# Fitting a helical minibinder to an arginine-rich surface

A surface made of loops and crowded with arginines poses an awkward chemical problem. Arginine offers a positive charge to pair with and a long stem to lean against, but it is flexible and comfortable in water. A binder has to offer it something better while also accommodating the aromatic rings and exposed backbone nearby.

The target here was a PD(D/E)XK endonuclease domain-containing protein from Gammaproteobacteria. All structures and changes in binding came from computation, not experiment.

Target sequence: MTKAKSQFVGAAGQYYVCYELARRGIHASLTVGNAPAVDIVAAKADGSRSLSIQVKTSRGAYRRQRYGREGCEWDVGAGAIGKHSPTLWYALVDLQKRSGQPPRVFIVPSFWVSEFVLPSFSRKVFFLPATAWELTEARWDRLVACLDGEPESDDFATHWPADRLVRWGVSNA

Starting binder: QEALRKELRGLQFALAMTKKDLAALENDPKHRFTEDNIEERAENRAEIAYYERKIKEVKAKIKAAQ

The predicted pose of the binder on its target:
Amino acid sequence: MTKAKSQFVGAAGQYYVCYELARRGIHASLTVGNAPAVDIVAAKADGSRSLSIQVKTSRGAYRRQRYGREGCEWDVGAGAIGKHSPTLWYALVDLQKRSGQPPRVFIVPSFWVSEFVLPSFSRKVFFLPATAWELTEARWDRLVACLDGEPESDDFATHWPADRLVRWGVSNA
Amino acid sequence: QEALRKELRGLQFALAMTKKDLAALENDPKHRFTEDNIEERAENRAEIAYYERKIKEVKAKIKAAQ
Repeated sequence: MTKAKSQFVGAAGQYYVCYELARRGIHASLTVGNAPAVDIVAAKADGSRSLSIQVKTSRGAYRRQRYGREGCEWDVGAGAIGKHSPTLWYALVDLQKRSGQPPRVFIVPSFWVSEFVLPSFSRKVFFLPATAWELTEARWDRLVACLDGEPESDDFATHWPADRLVRWGVSNA
Repeated sequence: QEALRKELRGLQFALAMTKKDLAALENDPKHRFTEDNIEERAENRAEIAYYERKIKEVKAKIKAAQ
């Protein structure tokens, strides 16, 4: 994919996330410049709380078979390693360009991404197994809950520790 | 030295897993000829070639340091 086409893919994802936030009454501002830490700052309508969203967009994130599992995969970059906050979220966008179907968006806490991607990875990708789709797909309500000050109740670790250990061959012993 | 051997093990693991994924996609009679399966196999082949190049480079660095 050329550099110019990659920029349009990223922009499409960012605009789509902003569209979905706006239709839900959430103020969303795209950050300006080439070096911001996050792509979107989202806030309650009354401005009392805010959160940050990093958008990662793929033309086709779906993988029928990645490390023996069905799921979706995005390049998240080395900057994701070890970087997380309760108010930093990922919106992982699959544009589904080949099929022409509407985009799929997965709402994921930054902790999940930061703990998945290791310096030893040859490619700095985040893989979201299909077993986690119900917890994450179109879960805009998780962002609303965060803006309302509700504690995170989901524990992705019930799905991630086993998958992560298998992927890296690490023994539980 | 230790860092290079760790990198090598990570690359070798990634290569082995990508080869398994490719074989599973090739041996899926329901989906073998779907456009998404064909595209995914092509991506896996490119990844395999990349891992093979990196493994050769890292092995050469380890040997040069002995």

The binder had 66 residues, arranged as two helices joined by a loop. Helix 1 lay against the target's R64–Y67 stretch and its W168, while helix 2 presented acidic side chains to several target arginines. Each mutant was made from the current lead, the best design up to that point, and compared with it.

## Around the target's R64–G68 loop

The first mutant combined A24E and E47Q, and the predicted effect was strongly negative. Binder A24 had rested against target Q65, while E47 had formed salt bridges with target R66 and R123, close to the like-charged target E73. The mutant could not be placed reliably. Losing the bridging charge or crowding Q65 could each have been responsible.

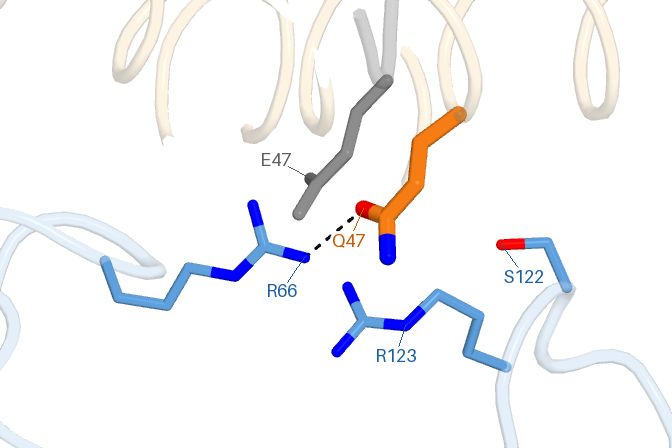
E47Q beside target R66, S122 and R123, with the old side chain in gray, the new one in orange and target residues in blue. Here and below, any dashes link polar atoms that lie close in one sampled model; the text goes by what most predictions agree on, which may be fewer bonds.

D21L had a large negative effect on predicted binding. The aspartate had nestled against target Q65, R66 and Y67 and hydrogen-bonded to the backbone of Y67 and G68. Leucine is similar in size but cannot accept hydrogen bonds from backbone NH groups, which probably explains why no convincing complex emerged.

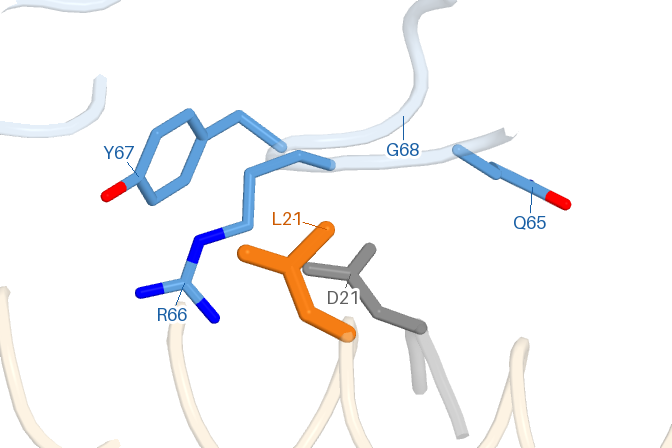
D21L with target Q65, R66, Y67 and G68.

For H31E, the predicted effect was negative. This histidine, in the binder's loop, had both leaned on target R64 and hydrogen-bonded to it. Glutamate might seem a natural partner for arginine, yet the binding mode became uncertain. Perhaps a flat ring suited R64 better than a flexible acid.

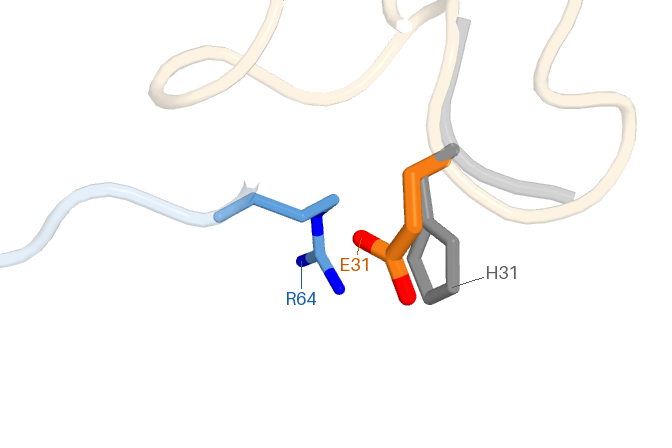
H31E near target R64, with the mutant laid onto the earlier design's pose.

Pairing L25I with Y50R also came out negative in the prediction. Binder L25 had covered target R64 and Q65, and Y50 had only grazed target S122. Isoleucine branches closer to the backbone, and arginine brought positive charge toward an already positive surface. With no dependable model of the complex, either explanation remained possible.

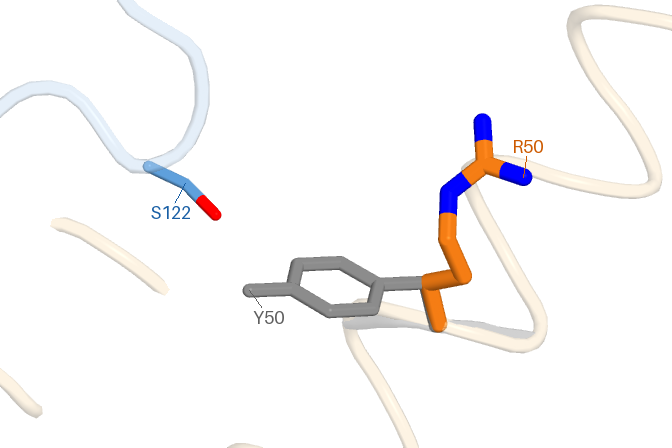
Y50R near target S122, with the mutant superimposed on the earlier design's pose.

## The patch around target L118 and W168

G10I produced a large positive predicted effect. Glycine had made no lasting contact from helix 1, whereas isoleucine reached target L118 and V170. It probably filled an empty hydrophobic space, and replacing glycine may also have steadied the helix.

Contacts changed along helix 2 as well. Binder E43 gained a salt bridge to target R123, Y51 met target F121, and E47 touched target S122 and no longer sat near target E73, although E40 lost its packing against target R64. This mutant became the current lead.

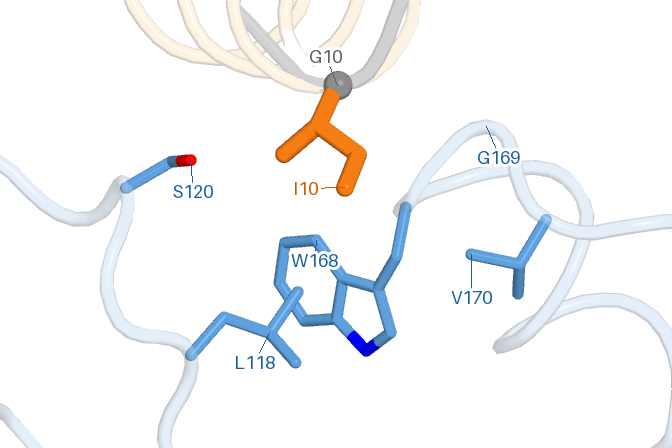
G10I among target L118, S120, W168, G169 and V170, with the old binder laid onto the new pose.

With I10G and F13A together, the predicted effect was sharply negative. Position 10 gave up target L118 and V170 and barely reached G169. At position 13, a ring that had lain against target R167 and W168 became a methyl group that only brushed W168 and G169. The likely cost was lost hydrophobic packing.

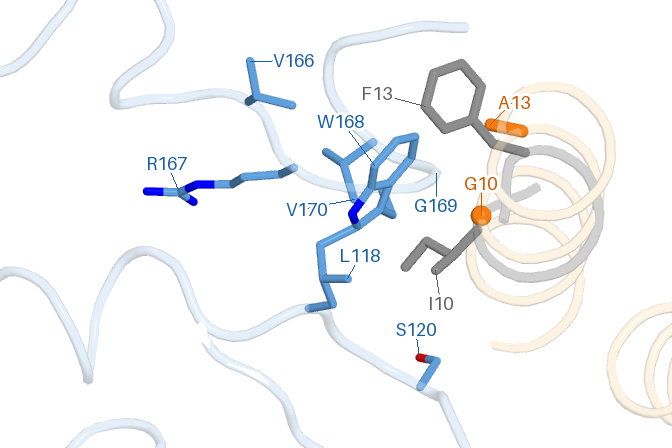
I10G and F13A facing target L118, S120 and V166–V170.

## The arginine contacts and the interface edges

R9Q with E35D had a negative predicted effect. Binder R9 had lacked a steady partner, and glutamine merely skimmed target V170. At position 35, aspartate kept the salt bridge to target R98 but lost glutamate's packing against it. Side-chain length may therefore have mattered alongside charge, though R9Q could have contributed.

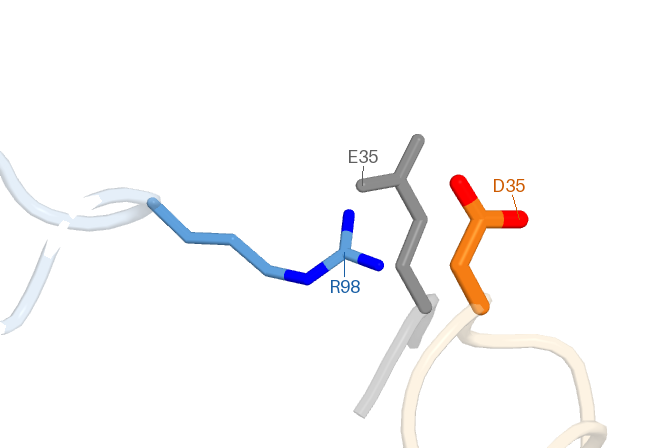
E35D beside target R98.

The prediction for E47A plus Y51L was strongly negative. Alanine removed the acid that had bridged target R66 and R123. Leucine replaced a tyrosine that had packed against target F121 and S122 and hydrogen-bonded to the S122 backbone. Two polar anchors on helix 2 were thus removed at once, and no trustworthy pose was found.

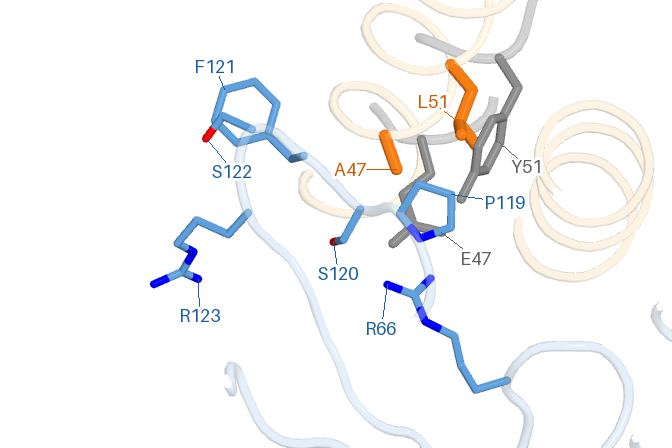
Y51L and E47A with target R66 and P119–R123.

Combining F13I and Y51F gave a negative predicted effect. I13 kept contact with target W168 but not R167. F51, without tyrosine's hydroxyl, made no consistent target contact, and binder E47 lost touch with target S122. Binder I10, L11 and Y50 picked up target F121, apparently without making up the difference. The missing backbone hydrogen bond was a plausible cause.

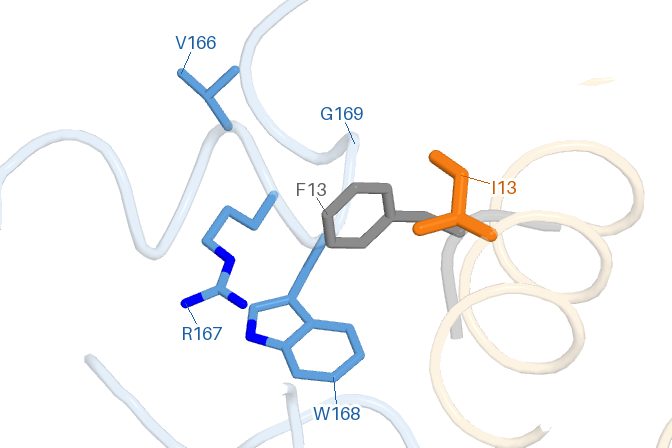
F13I against target V166, R167, W168 and G169.

H31E returned alongside Y50L, with a large negative effect on modelled binding. In the current lead, binder H31 held target R64 and Y50 rested on target S122. The mutant lacked both rings and had no clear binding mode. Because H31E had already been unfavorable in the starting design, leucine's share was uncertain.

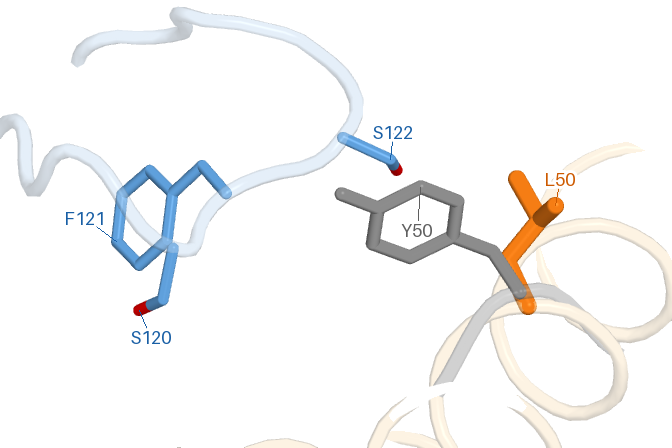
Y50L near target S120, F121 and S122.

For F13E with H31Q, the computed effect was negative. E13 hardly touched target W168, where phenylalanine had covered both it and R167. Q31 still lay against target R64 but lost the hydrogen bond. Putting a charge beside the tryptophan ring may have been costly, although the two mutations could not be separated.

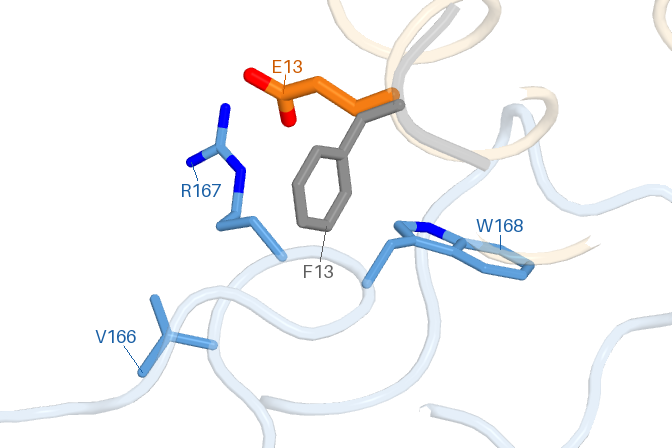
F13E with target V166, R167 and W168.

T18K and E47H together were predicted to have a strongly negative effect. Binder T18 had just reached target R66, so lysine put a positive charge near that arginine, while the largely neutral histidine removed the acid paired with R66 and R123. Both changes plausibly spoiled the charge match, and the model settled on no reliable arrangement.

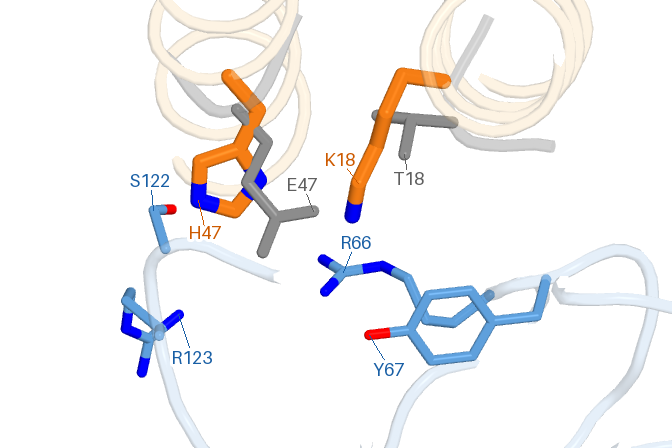
E47H and T18K near target R66, Y67, S122 and R123.

## Between target Y67 and W168

The predicted effect of M17F with E40Q was positive. Methionine had touched target Y67, and phenylalanine kept that contact while adding target R167. Q40 leaned on target R63 just as glutamate had, suggesting that this contact did not need a charge. The ring's broader surface was a reasonable explanation for the gain, but neither mutation was tested alone. Both were carried into the new lead.

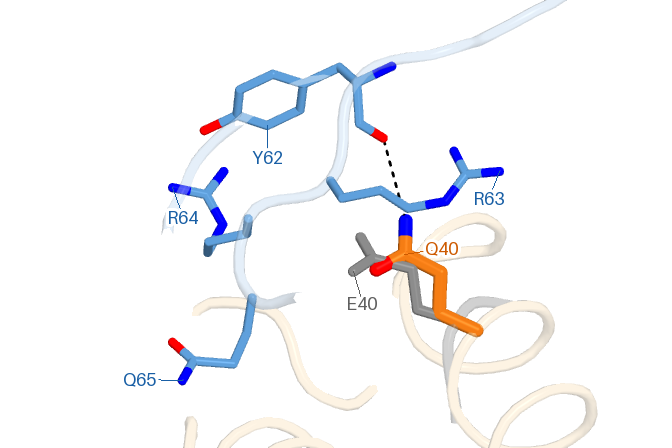
E40Q beside target Y62, R63, R64 and Q65.

F13V plus E47Y had a large negative predicted effect. V13 touched target V170 in place of R167 and W168. Y47 packed against target R123 and hydrogen-bonded to it, but both of glutamate's salt bridges were gone.

The binder also shifted. Its D36 paired with target R64, Q40 hydrogen-bonded to the R64 backbone, and E43 paired with target R63. Meanwhile, helix 1 lost the contacts of I10, L11 and F17 with target L118, S120 and R167, respectively. The new polar contacts seemed a poor exchange for those lost.

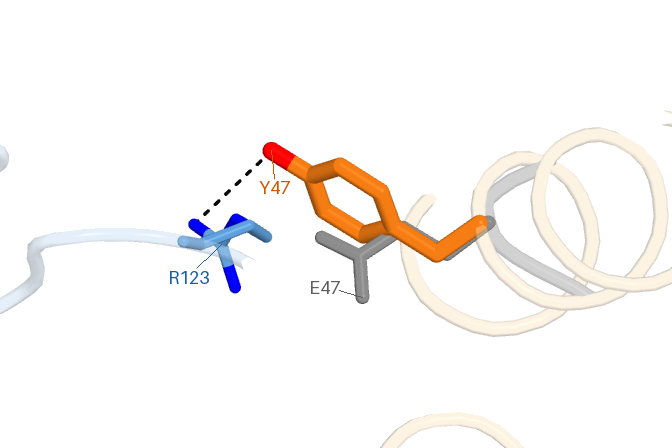
E47Y at target R123, with the old binder overlaid on the new pose.

When F13I was paired with T18A, the predicted effect was positive. I13 again held target W168 and let go of R167, while A18 gave up threonine's marginal contact with target R66. Binder F17 switched from target R167 to W168, so it now spanned Y67 and W168.

A smaller residue at 13 may have made room for that ring, and alanine may have favored the helix. The earlier F13I mutant had carried M17 and lacked the Y51 hydroxyl, which could explain its different result. The current lead now included both F13I and T18A.

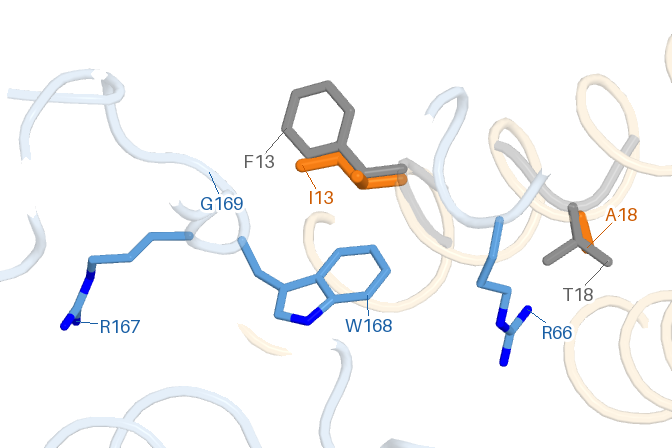
F13I and T18A with target R66, R167, W168 and G169.

For F17L with D21W, the prediction was strongly negative. L17 retained target W168 but lost Y67. W21 packed on target Y67 without aspartate's hydrogen bonds to the Y67 and G68 backbone. Binder I13 lost target W168, and A24 and L25 lost target Q65, although D28 gained a salt bridge to target R64. As with D21L, a hydrophobic side chain seemed unable to replace the small polar anchor.

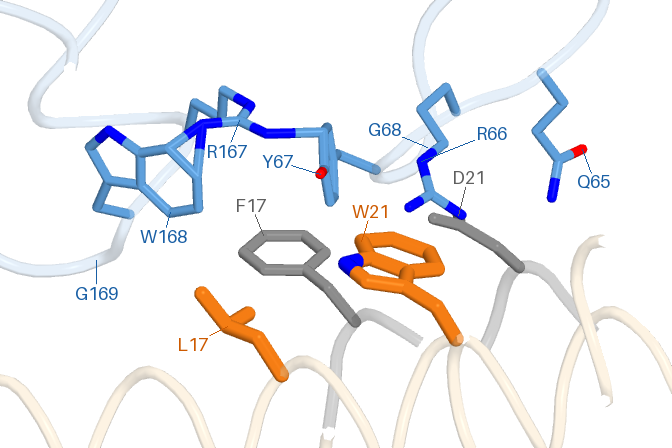
D21W and F17L with target Q65–G68 and R167–G169.

## The binder's loop and N-terminal end

H31F left predicted binding essentially unchanged. Phenylalanine lay against target R64 without histidine's hydrogen bond, and binder F17 lost its contact with target W168. Set beside the glutamate and glutamine mutants, this suggested that a ring mattered more here than the hydrogen bond. The current lead kept H31.

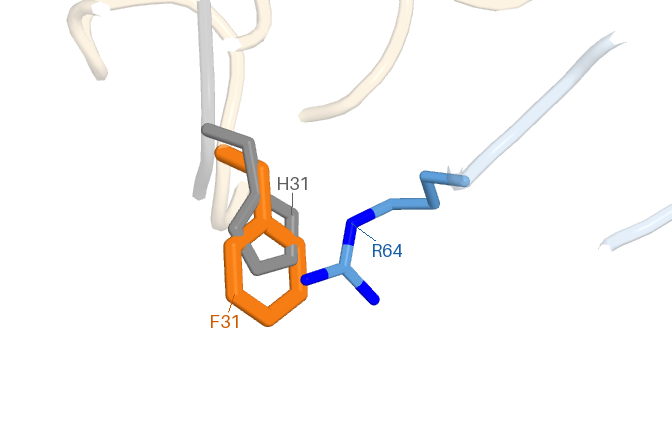
H31F against target R64.

The predicted effect of A3K with K30E was neutral. Neither position engaged the target steadily before or after mutation. Binder F17 again lost target W168, a change these distant mutations did not readily explain. Neither was kept.

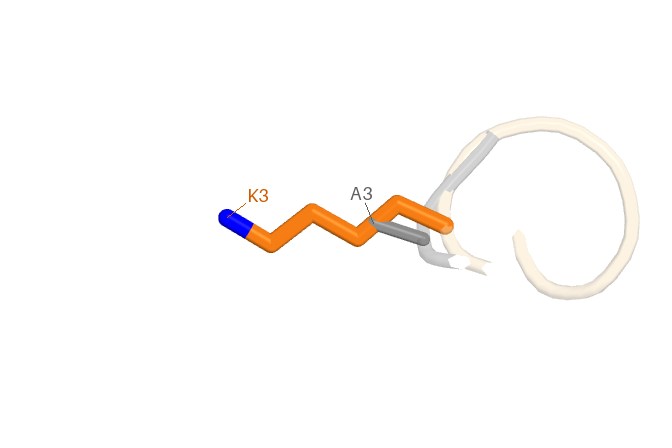
A3K, with no target residue close enough to be drawn.

## The whole interface

The best design overall carried G10I, F13I, M17F, T18A and E40Q. Its predicted binding was far better than that of the starting design, and its interface was modelled with confidence.

Final binder: QEALRKELRILQIALAFAKKDLAALENDPKHRFTEDNIEQRAENRAEIAYYERKIKEVKAKIKAAQ

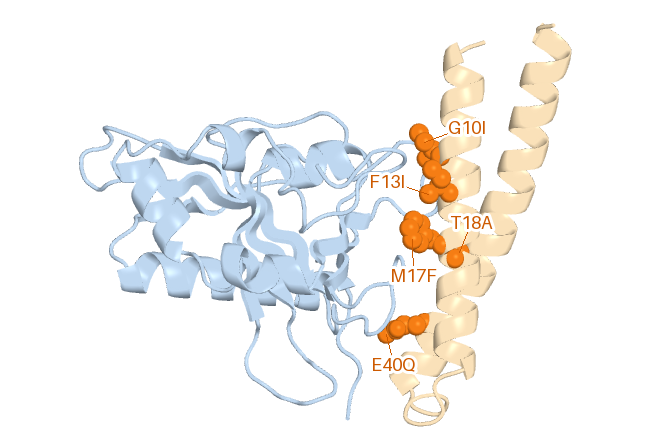
The final complex, with the target in pale blue, the binder in pale orange and side chains that differ from the start as orange spheres.

On helix 1, the predictions favored a hydrophobic side chain at 10, where isoleucine against target L118 gave the clearest gain from a single mutation. They also favored isoleucine at 13 against target W168 and phenylalanine at 17 between target Y67 and W168, though each arrived with a second mutation. Position 21 did best as aspartate, bonded to the backbone of target Y67 and G68. In the binder's loop, a ring at 31, either histidine or phenylalanine, suited target R64.

On helix 2, the predictions favored glutamate at 47 between target R66 and R123, and tyrosine at 51 with its hydroxyl reaching the target S122 backbone. The leading design also kept Y50 on target S122 and acids at 35, 36 and 39 around target R98. This evidence was less direct, since every helix 2 mutation was tested as part of a pair.

By these predictions, the things to avoid are glycine at 10, very small or charged residues at 13, hydrophobic replacements at 21, and loss of the charge at 47 or the hydroxyl at 51. Nor did an acid belong beside every arginine: the modelled interface favored specific charge pairs, combined with backbone hydrogen bonds and well-fitted hydrophobic packing.